The target was a nuclear transport factor 2 family protein from Verrucomicrobium.

Target sequence: MNATACEAPRPLPAHSPAELLANKYVAAMNSQNPDAVARCFDPDALVEDEHRRHTGTIQIHAWISEAFEKYHPMLDVRELTGGDGRITITGLVSGSFDGSPVMLQHQMEHDGWLITHLAIHPAE

Starting nanobody, numbered sequentially rather than by an antibody scheme: QVQLVESGGGLVQPRGSLRLSCAASGFLGVPKLHSWYRQAPGKEREMVSTIWSAFLGGNYSDSVKGRFTISRDNAKNTVYLHMNSLKPEDTAVYYCNASAHHKAPWGQGTQVTVSS

Computed backbone of the complex, before any changes:
Amino acid sequence: MNATACEAPRPLPAHSPAELLANKYVAAMNSQNPDAVARCFDPDALVEDEHRRHTGTIQIHAWISEAFEKYHPMLDVRELTGGDGRITITGLVSGSFDGSPVMLQHQMEHDGWLITHLAIHPAE
Amino acid sequence: QVQLVESGGGLVQPRGSLRLSCAASGFLGVPKLHSWYRQAPGKEREMVSTIWSAFLGGNYSDSVKGRFTISRDNAKNTVYLHMNSLKPEDTAVYYCNASAHHKAPWGQGTQVTVSS
């Protein structure tokens, strides 16, 4: 008995709060501005990247500051999907690292205002 | 048991000012308070402001941006909302809380009434 209760993520509606939040995050990332990135997150948000966890404003700011200094990443968005408090940004990330560029997914949970959880994975 | 206590509300005239404060009482594990919400009669509770730090500042809903300022005393785990240029549409019960992951049970709130 196979159920179809799970629904695949759909394109985010234009001008929705979720789309606006995703666009704010992408702009902050591409500005290489750690303060702008930190301000996209809930003060106690969780970021999971490279098998590490960063919790709260101080750790998230440190995480993205180090990533900017080390890799100078630029995110070229290819697909923006979501629903039910989730956003997935699928995009090509280029920068100062071996294997650049790489297709990554930025998987987010949010409350309509701020990102509460971010996990970054290679796209399959 | 954590109890959030909001204070500083009252009746004010339009264009007036108020300063709200909020603290938590309870046992170890009291969450860090950094957000203000409000609920007007017949409406859903809405986010008003969140503070990241003194350096990064705060975030504000469009309806209050430029008129309200959030601040925090880390030593006392107390969050403040300085309200200026108050309007009748600011009339609501104001509540504080922590983040989405660590919210405490809502307190009683503090009533702000701006006369029309």

All structures and binding outcomes described here were predicted by computer, and none was measured in an experiment.

The first mutant carried L56A, in the binder's CDR2, and its predicted binding fell sharply. L56 had rested against D35 in a target helix, whereas the alanine mutant could not be placed reliably on the target. Alanine was probably too short to supply the same packing, and the starting design remained the current lead.

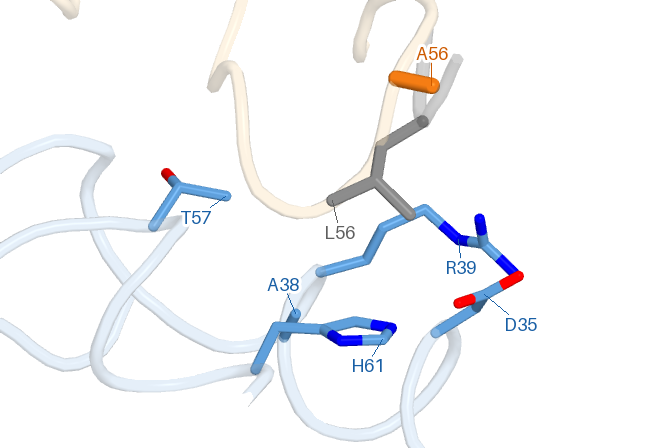
L56A overlaid on the earlier pose, with the old side chain in gray, the new one in orange and target residues, including D35 and R39, in blue. Only one of the repeated predictions is pictured each time, with dashes for its possible hydrogen bonds; the description keeps to bonds found in a majority of the models.

When N59G, also in CDR2, was modeled, the complex was stabilized. N59 had only grazed the target's W113, and glycine made no persistent contact. Removing a polar side chain may have let the neighboring surfaces settle together, since the binder's L56 now also reached the target's H61 and formed a backbone hydrogen bond to R39. This mutant became the current lead.

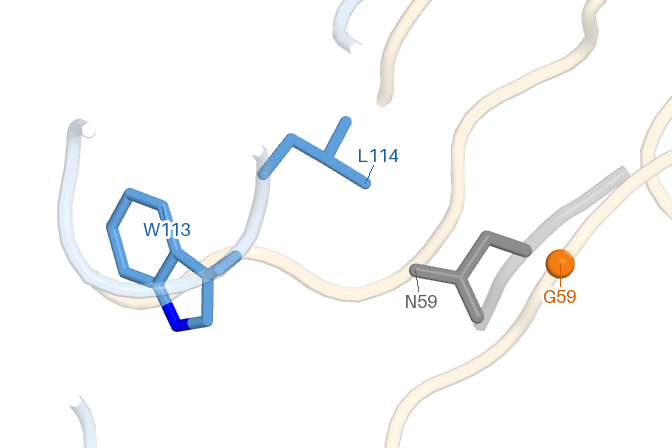
N59G beside target residues W113 and L114.

Compared with the current lead, A100Y in CDR3 produced far looser predicted binding. The backbone of A100 had been hydrogen-bonded to the target's D42, but with tyrosine no dependable binding mode emerged. Where a backbone approaches the target this closely, there may be no room for a large ring.

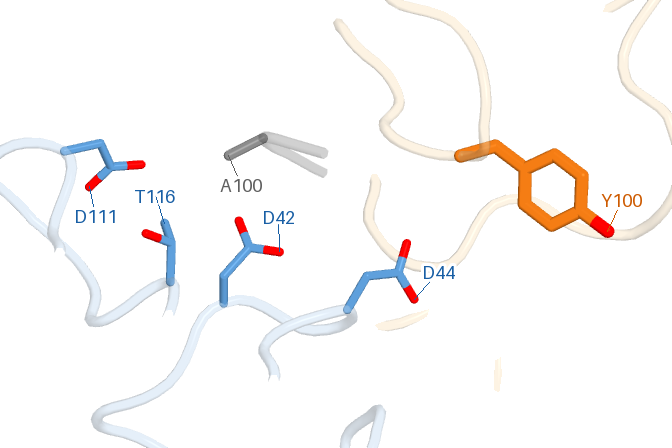
A100Y overlaid on the earlier pose, near target residues D42, D44 and T116.

The L56Y mutant was predicted to engage the target much less strongly than the current lead did. Leucine had lain against the target's D35 and H61. Tyrosine kept the backbone hydrogen bond to R39 and the contact with H61, but exchanged D35 for T57, suggesting that the ring sat differently against these helical residues.

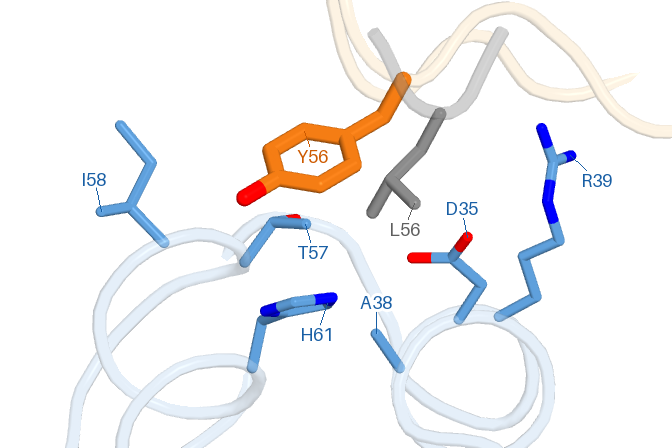
L56Y among target residues D35, R39, T57 and H61.

The replacement L56W also greatly lowered predicted binding. Tryptophan preserved leucine's contacts with the target's D35, H61 and R39, and added T57. The contacts therefore did not explain the loss, although they showed that touching more of the target need not improve a design.

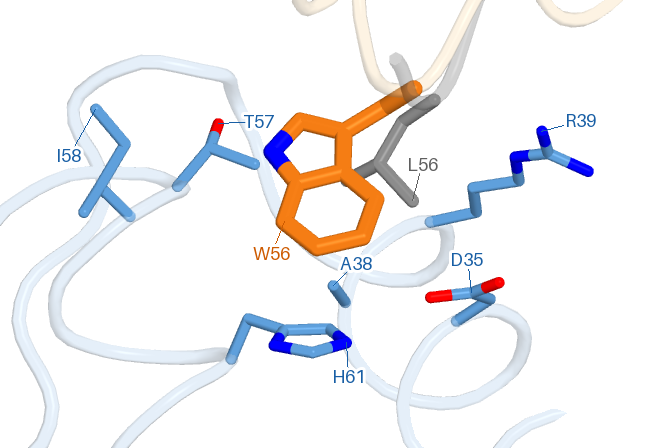
L56W among target residues D35, R39, T57 and H61.

With L56F, the modeled complex was severely destabilized. Leucine's contacts with the target's D35, R39 and H61 gave way to an uncertain placement of the binder. Phenylalanine is hydrophobic too, so the site appeared to prefer leucine's branched shape to a flat ring.

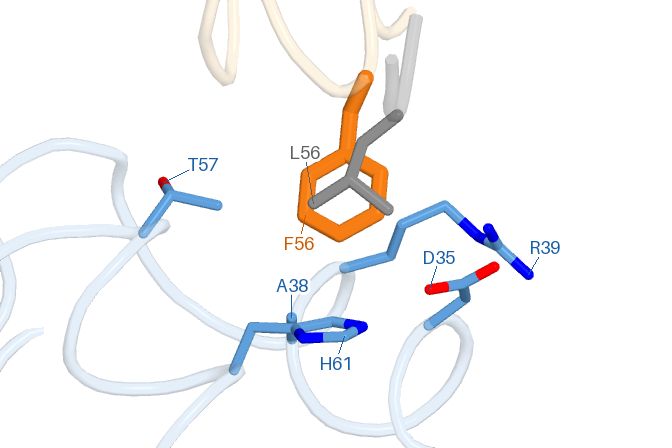
L56F near target residues D35, R39 and H61.

S99Y, in CDR3, gave much looser predicted binding than the current lead. Serine had formed hydrogen bonds to the target's D42 and D44 while nestling against D44, and the mutant found no convincing position. Tyrosine also has a hydroxyl, but presumably held it too far out to serve this acidic loop.

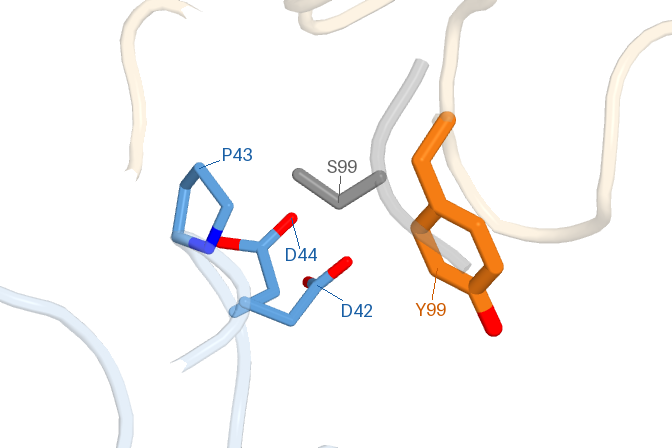
S99Y overlaid on the earlier pose, beside target residues D42, P43 and D44.

The H101D mutant, also altered in CDR3, was expected to bind far less strongly than the current lead. Histidine had leaned on T116 in a target strand and hydrogen-bonded to its backbone. With aspartate, the arrangement of the complex was uncertain. The replacement removed the ring and brought a negative charge near the target's D42 and D44, and either could have been costly.

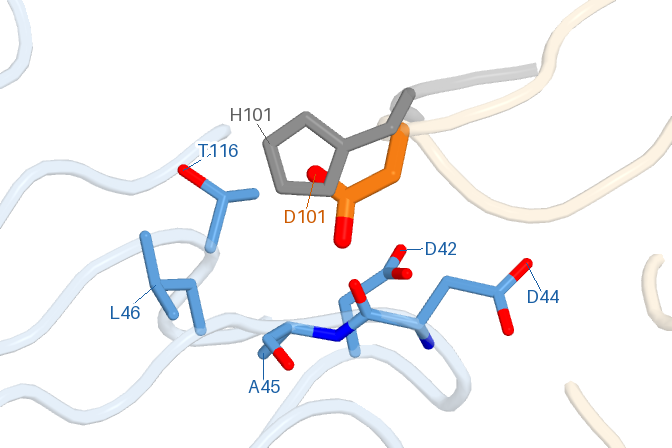
H101D overlaid on the earlier pose, near target residues D42, D44 and T116.

Back in CDR2, W52D cut predicted binding drastically. Tryptophan had spread across the target's R39, P43 and T57 and made a hydrogen bond to the backbone of F41, but the mutant had no well-defined binding mode. A small, charged side chain probably could not cover that surface.

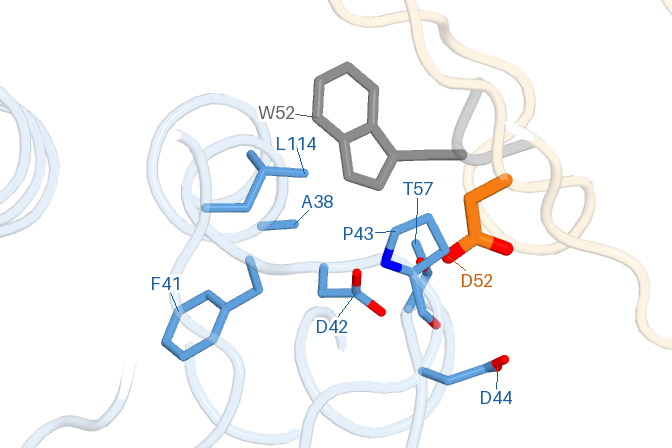
W52D overlaid on the earlier pose, among target residues F41, P43 and T57.

When L56G was modeled, the complex was strongly destabilized and could no longer be positioned with confidence. Glycine left no side chain to meet the target's D35 and H61. Both smaller and aromatic replacements had now fared badly, which pointed to a narrow requirement for size and shape.

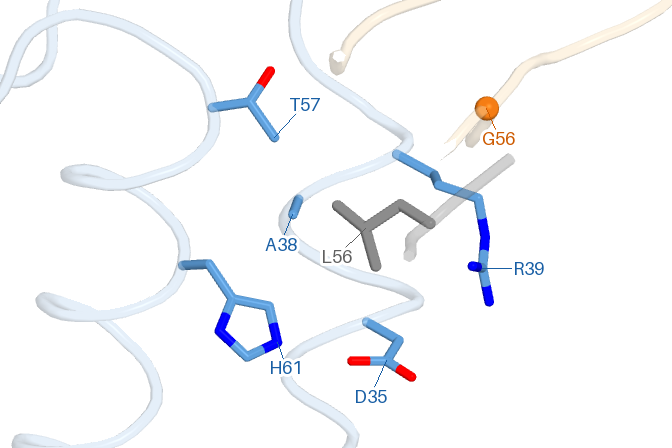
L56G overlaid on the earlier pose, near target residues D35, R39 and H61.

The neighboring CDR2 replacement F55G produced far looser predicted binding than the current lead. F55 had only brushed the target's D35 and H61, yet the glycine mutant lacked a reliable placement. Such light contacts hardly accounted for the loss, and glycine may instead have made the loop too flexible.

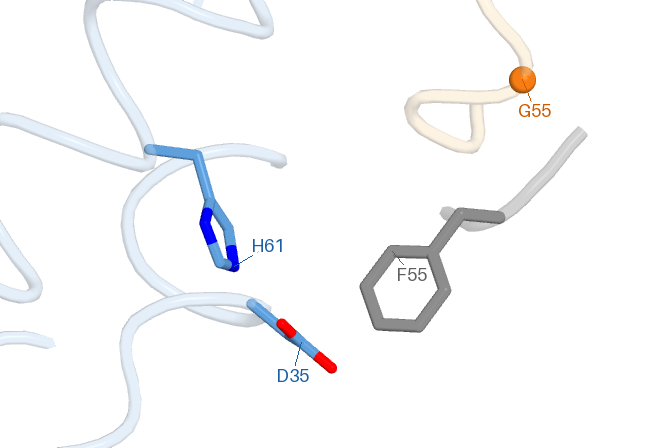
F55G overlaid on the earlier pose, near target residues D35 and H61.

The F55K mutant was predicted to engage the target more strongly than the current lead did. Of phenylalanine's faint contacts with the target's D35 and H61, lysine retained only the touch on H61, so the contacts did not explain the gain. Lysine may have preserved the loop's shape better than glycine while suiting a partly exposed site near acidic D35, although no salt bridge was seen. This mutant, carrying N59G and F55K, became the current lead.

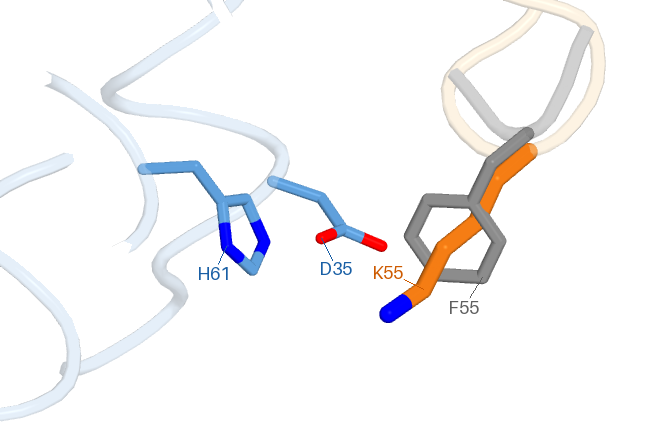
F55K near target residues D35 and H61.

The replacement W52S lowered predicted binding steeply. In the current lead, tryptophan covered the target's R39, P43, T57 and L114 and kept its hydrogen bond to the F41 backbone. Serine yielded no trustworthy arrangement, and because it is uncharged, lost bulk seemed sufficient to disrupt this site.

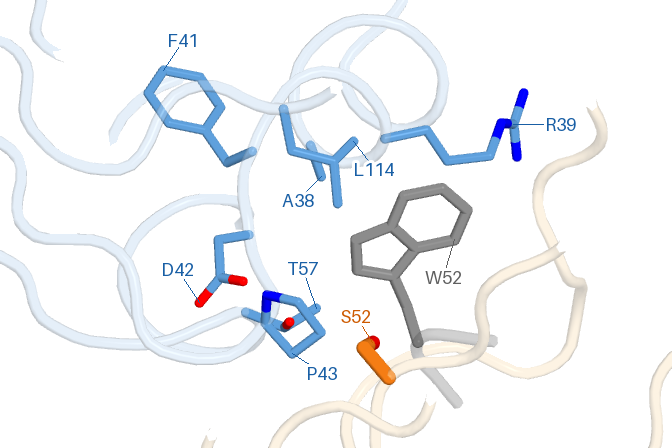
W52S overlaid on the earlier pose, among target residues R39, F41, P43 and L114.

Modeling W52F destabilized the complex, though less severely. Phenylalanine still lay against the target's R39 and L114, but lost the packing with P43 and T57 and the hydrogen bond to F41, forming a backbone hydrogen bond to T57 instead. The binder shifted, separating its T50 from the target's P43 and L114 and breaking the bond from its L56 backbone to R39. An aromatic ring thus seemed a partial substitute, with tryptophan's larger surface and ring NH needed to hold the pose.

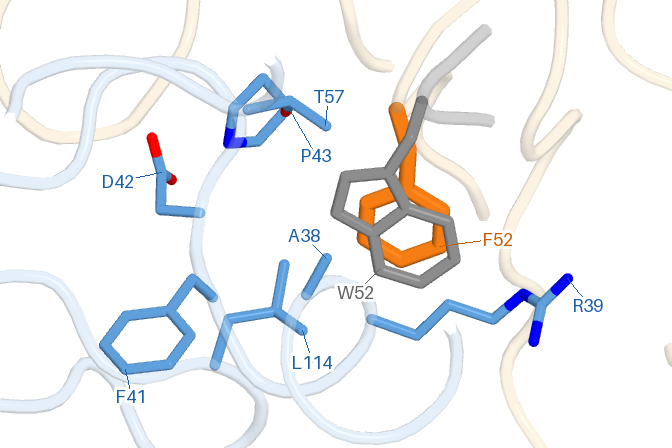
W52F among target residues R39, F41, P43, T57 and L114.

Relative to the current lead, T50N in CDR2 gave much looser predicted binding. Threonine had fitted against the target's P43 and L114, whereas the mutant could not be docked convincingly. Asparagine's longer, more polar side chain was probably a poor match for these nonpolar neighbors.

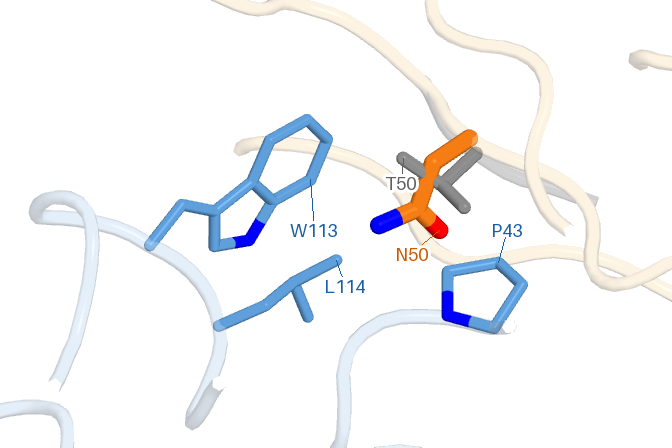
T50N overlaid on the earlier pose, beside target residues P43 and L114.

The T50V mutant was likewise predicted to bind far less strongly than the current lead. Valine is nearly the same shape as threonine and might have kept the contacts with the target's P43 and L114, yet no dependable pose resulted. The contacts offered no explanation, but the pair of replacements suggested that threonine's shape and hydroxyl both mattered.

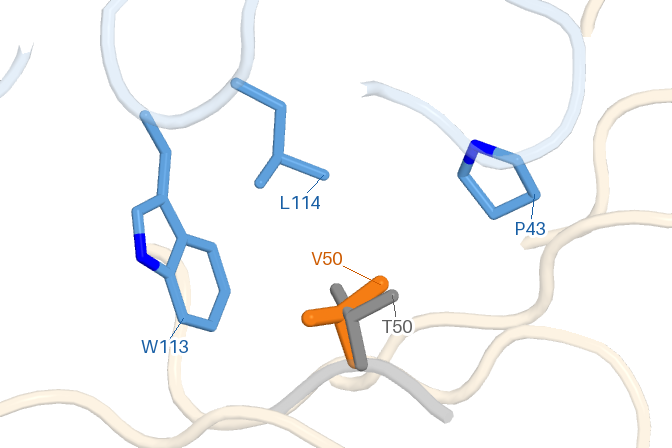
T50V overlaid on the earlier pose, beside target residues P43 and L114.

The replacement G59L greatly reduced predicted binding. Glycine had made no lasting contact with the target, and leucine left the binder's position uncertain. Together with the gain from removing asparagine, this suggested that a side chain here crowded the target's W113 or disturbed the binder's own backbone.

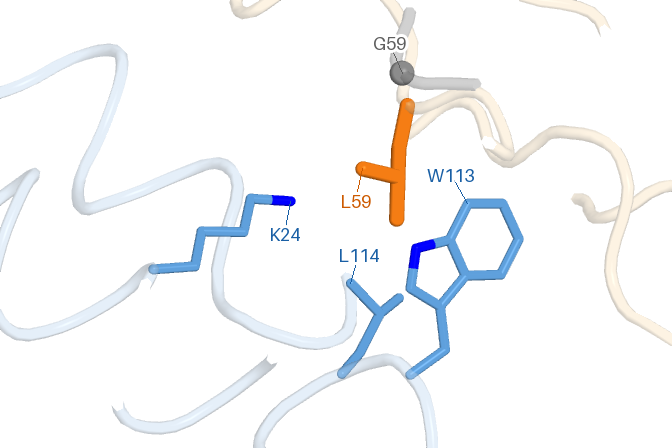
G59L overlaid on the earlier pose, near target residues W113 and L114.

The best design overall carried N59G and F55K. Its predicted binding was far better than that of the starting nanobody, although its interface was modeled with only moderate confidence.

Final sequence: QVQLVESGGGLVQPRGSLRLSCAASGFLGVPKLHSWYRQAPGKEREMVSTIWSAKLGGGYSDSVKGRFTISRDNAKNTVYLHMNSLKPEDTAVYYCNASAHHKAPWGQGTQVTVSS

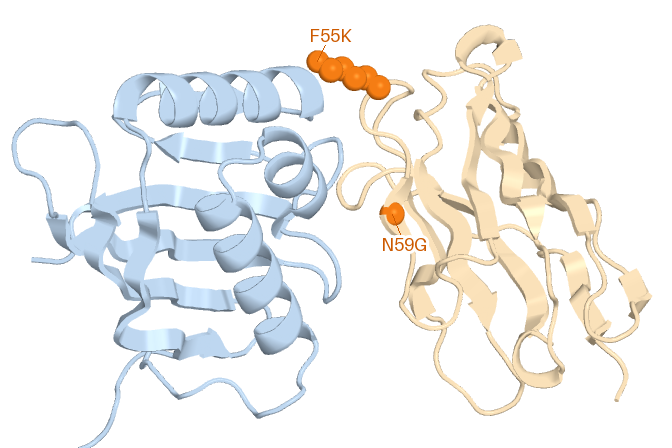
The final complex, with the target in pale blue, the binder in pale orange and the replacements N59G and F55K marked by orange spheres.

The predictions favored a binder built around the target's loop from F41 to D44. In CDR2, they called for tryptophan at position 52, covering the target's R39, P43, T57 and L114 and bonding to the F41 backbone, threonine at 50 against P43 and L114, and leucine at 56 against D35, with its backbone bonded to R39. At the margins, they preferred lysine at 55 and glycine at 59.

In CDR3, they favored small residues beside the acidic loop, with the binder's S99 bonding to D44 and its A100 backbone to D42, followed by histidine at 101 against the target's T116. The binder's H34, M47 and H102 also met the target, at P43, W113 and D44 respectively, but were never varied. The changes to avoid, according to the predictions, were aromatic rings at 56, 99 or 100, smaller side chains at 52 or 56, glycine at 55, added bulk at 59, a negative charge at 101, and even close substitutes for threonine at 50.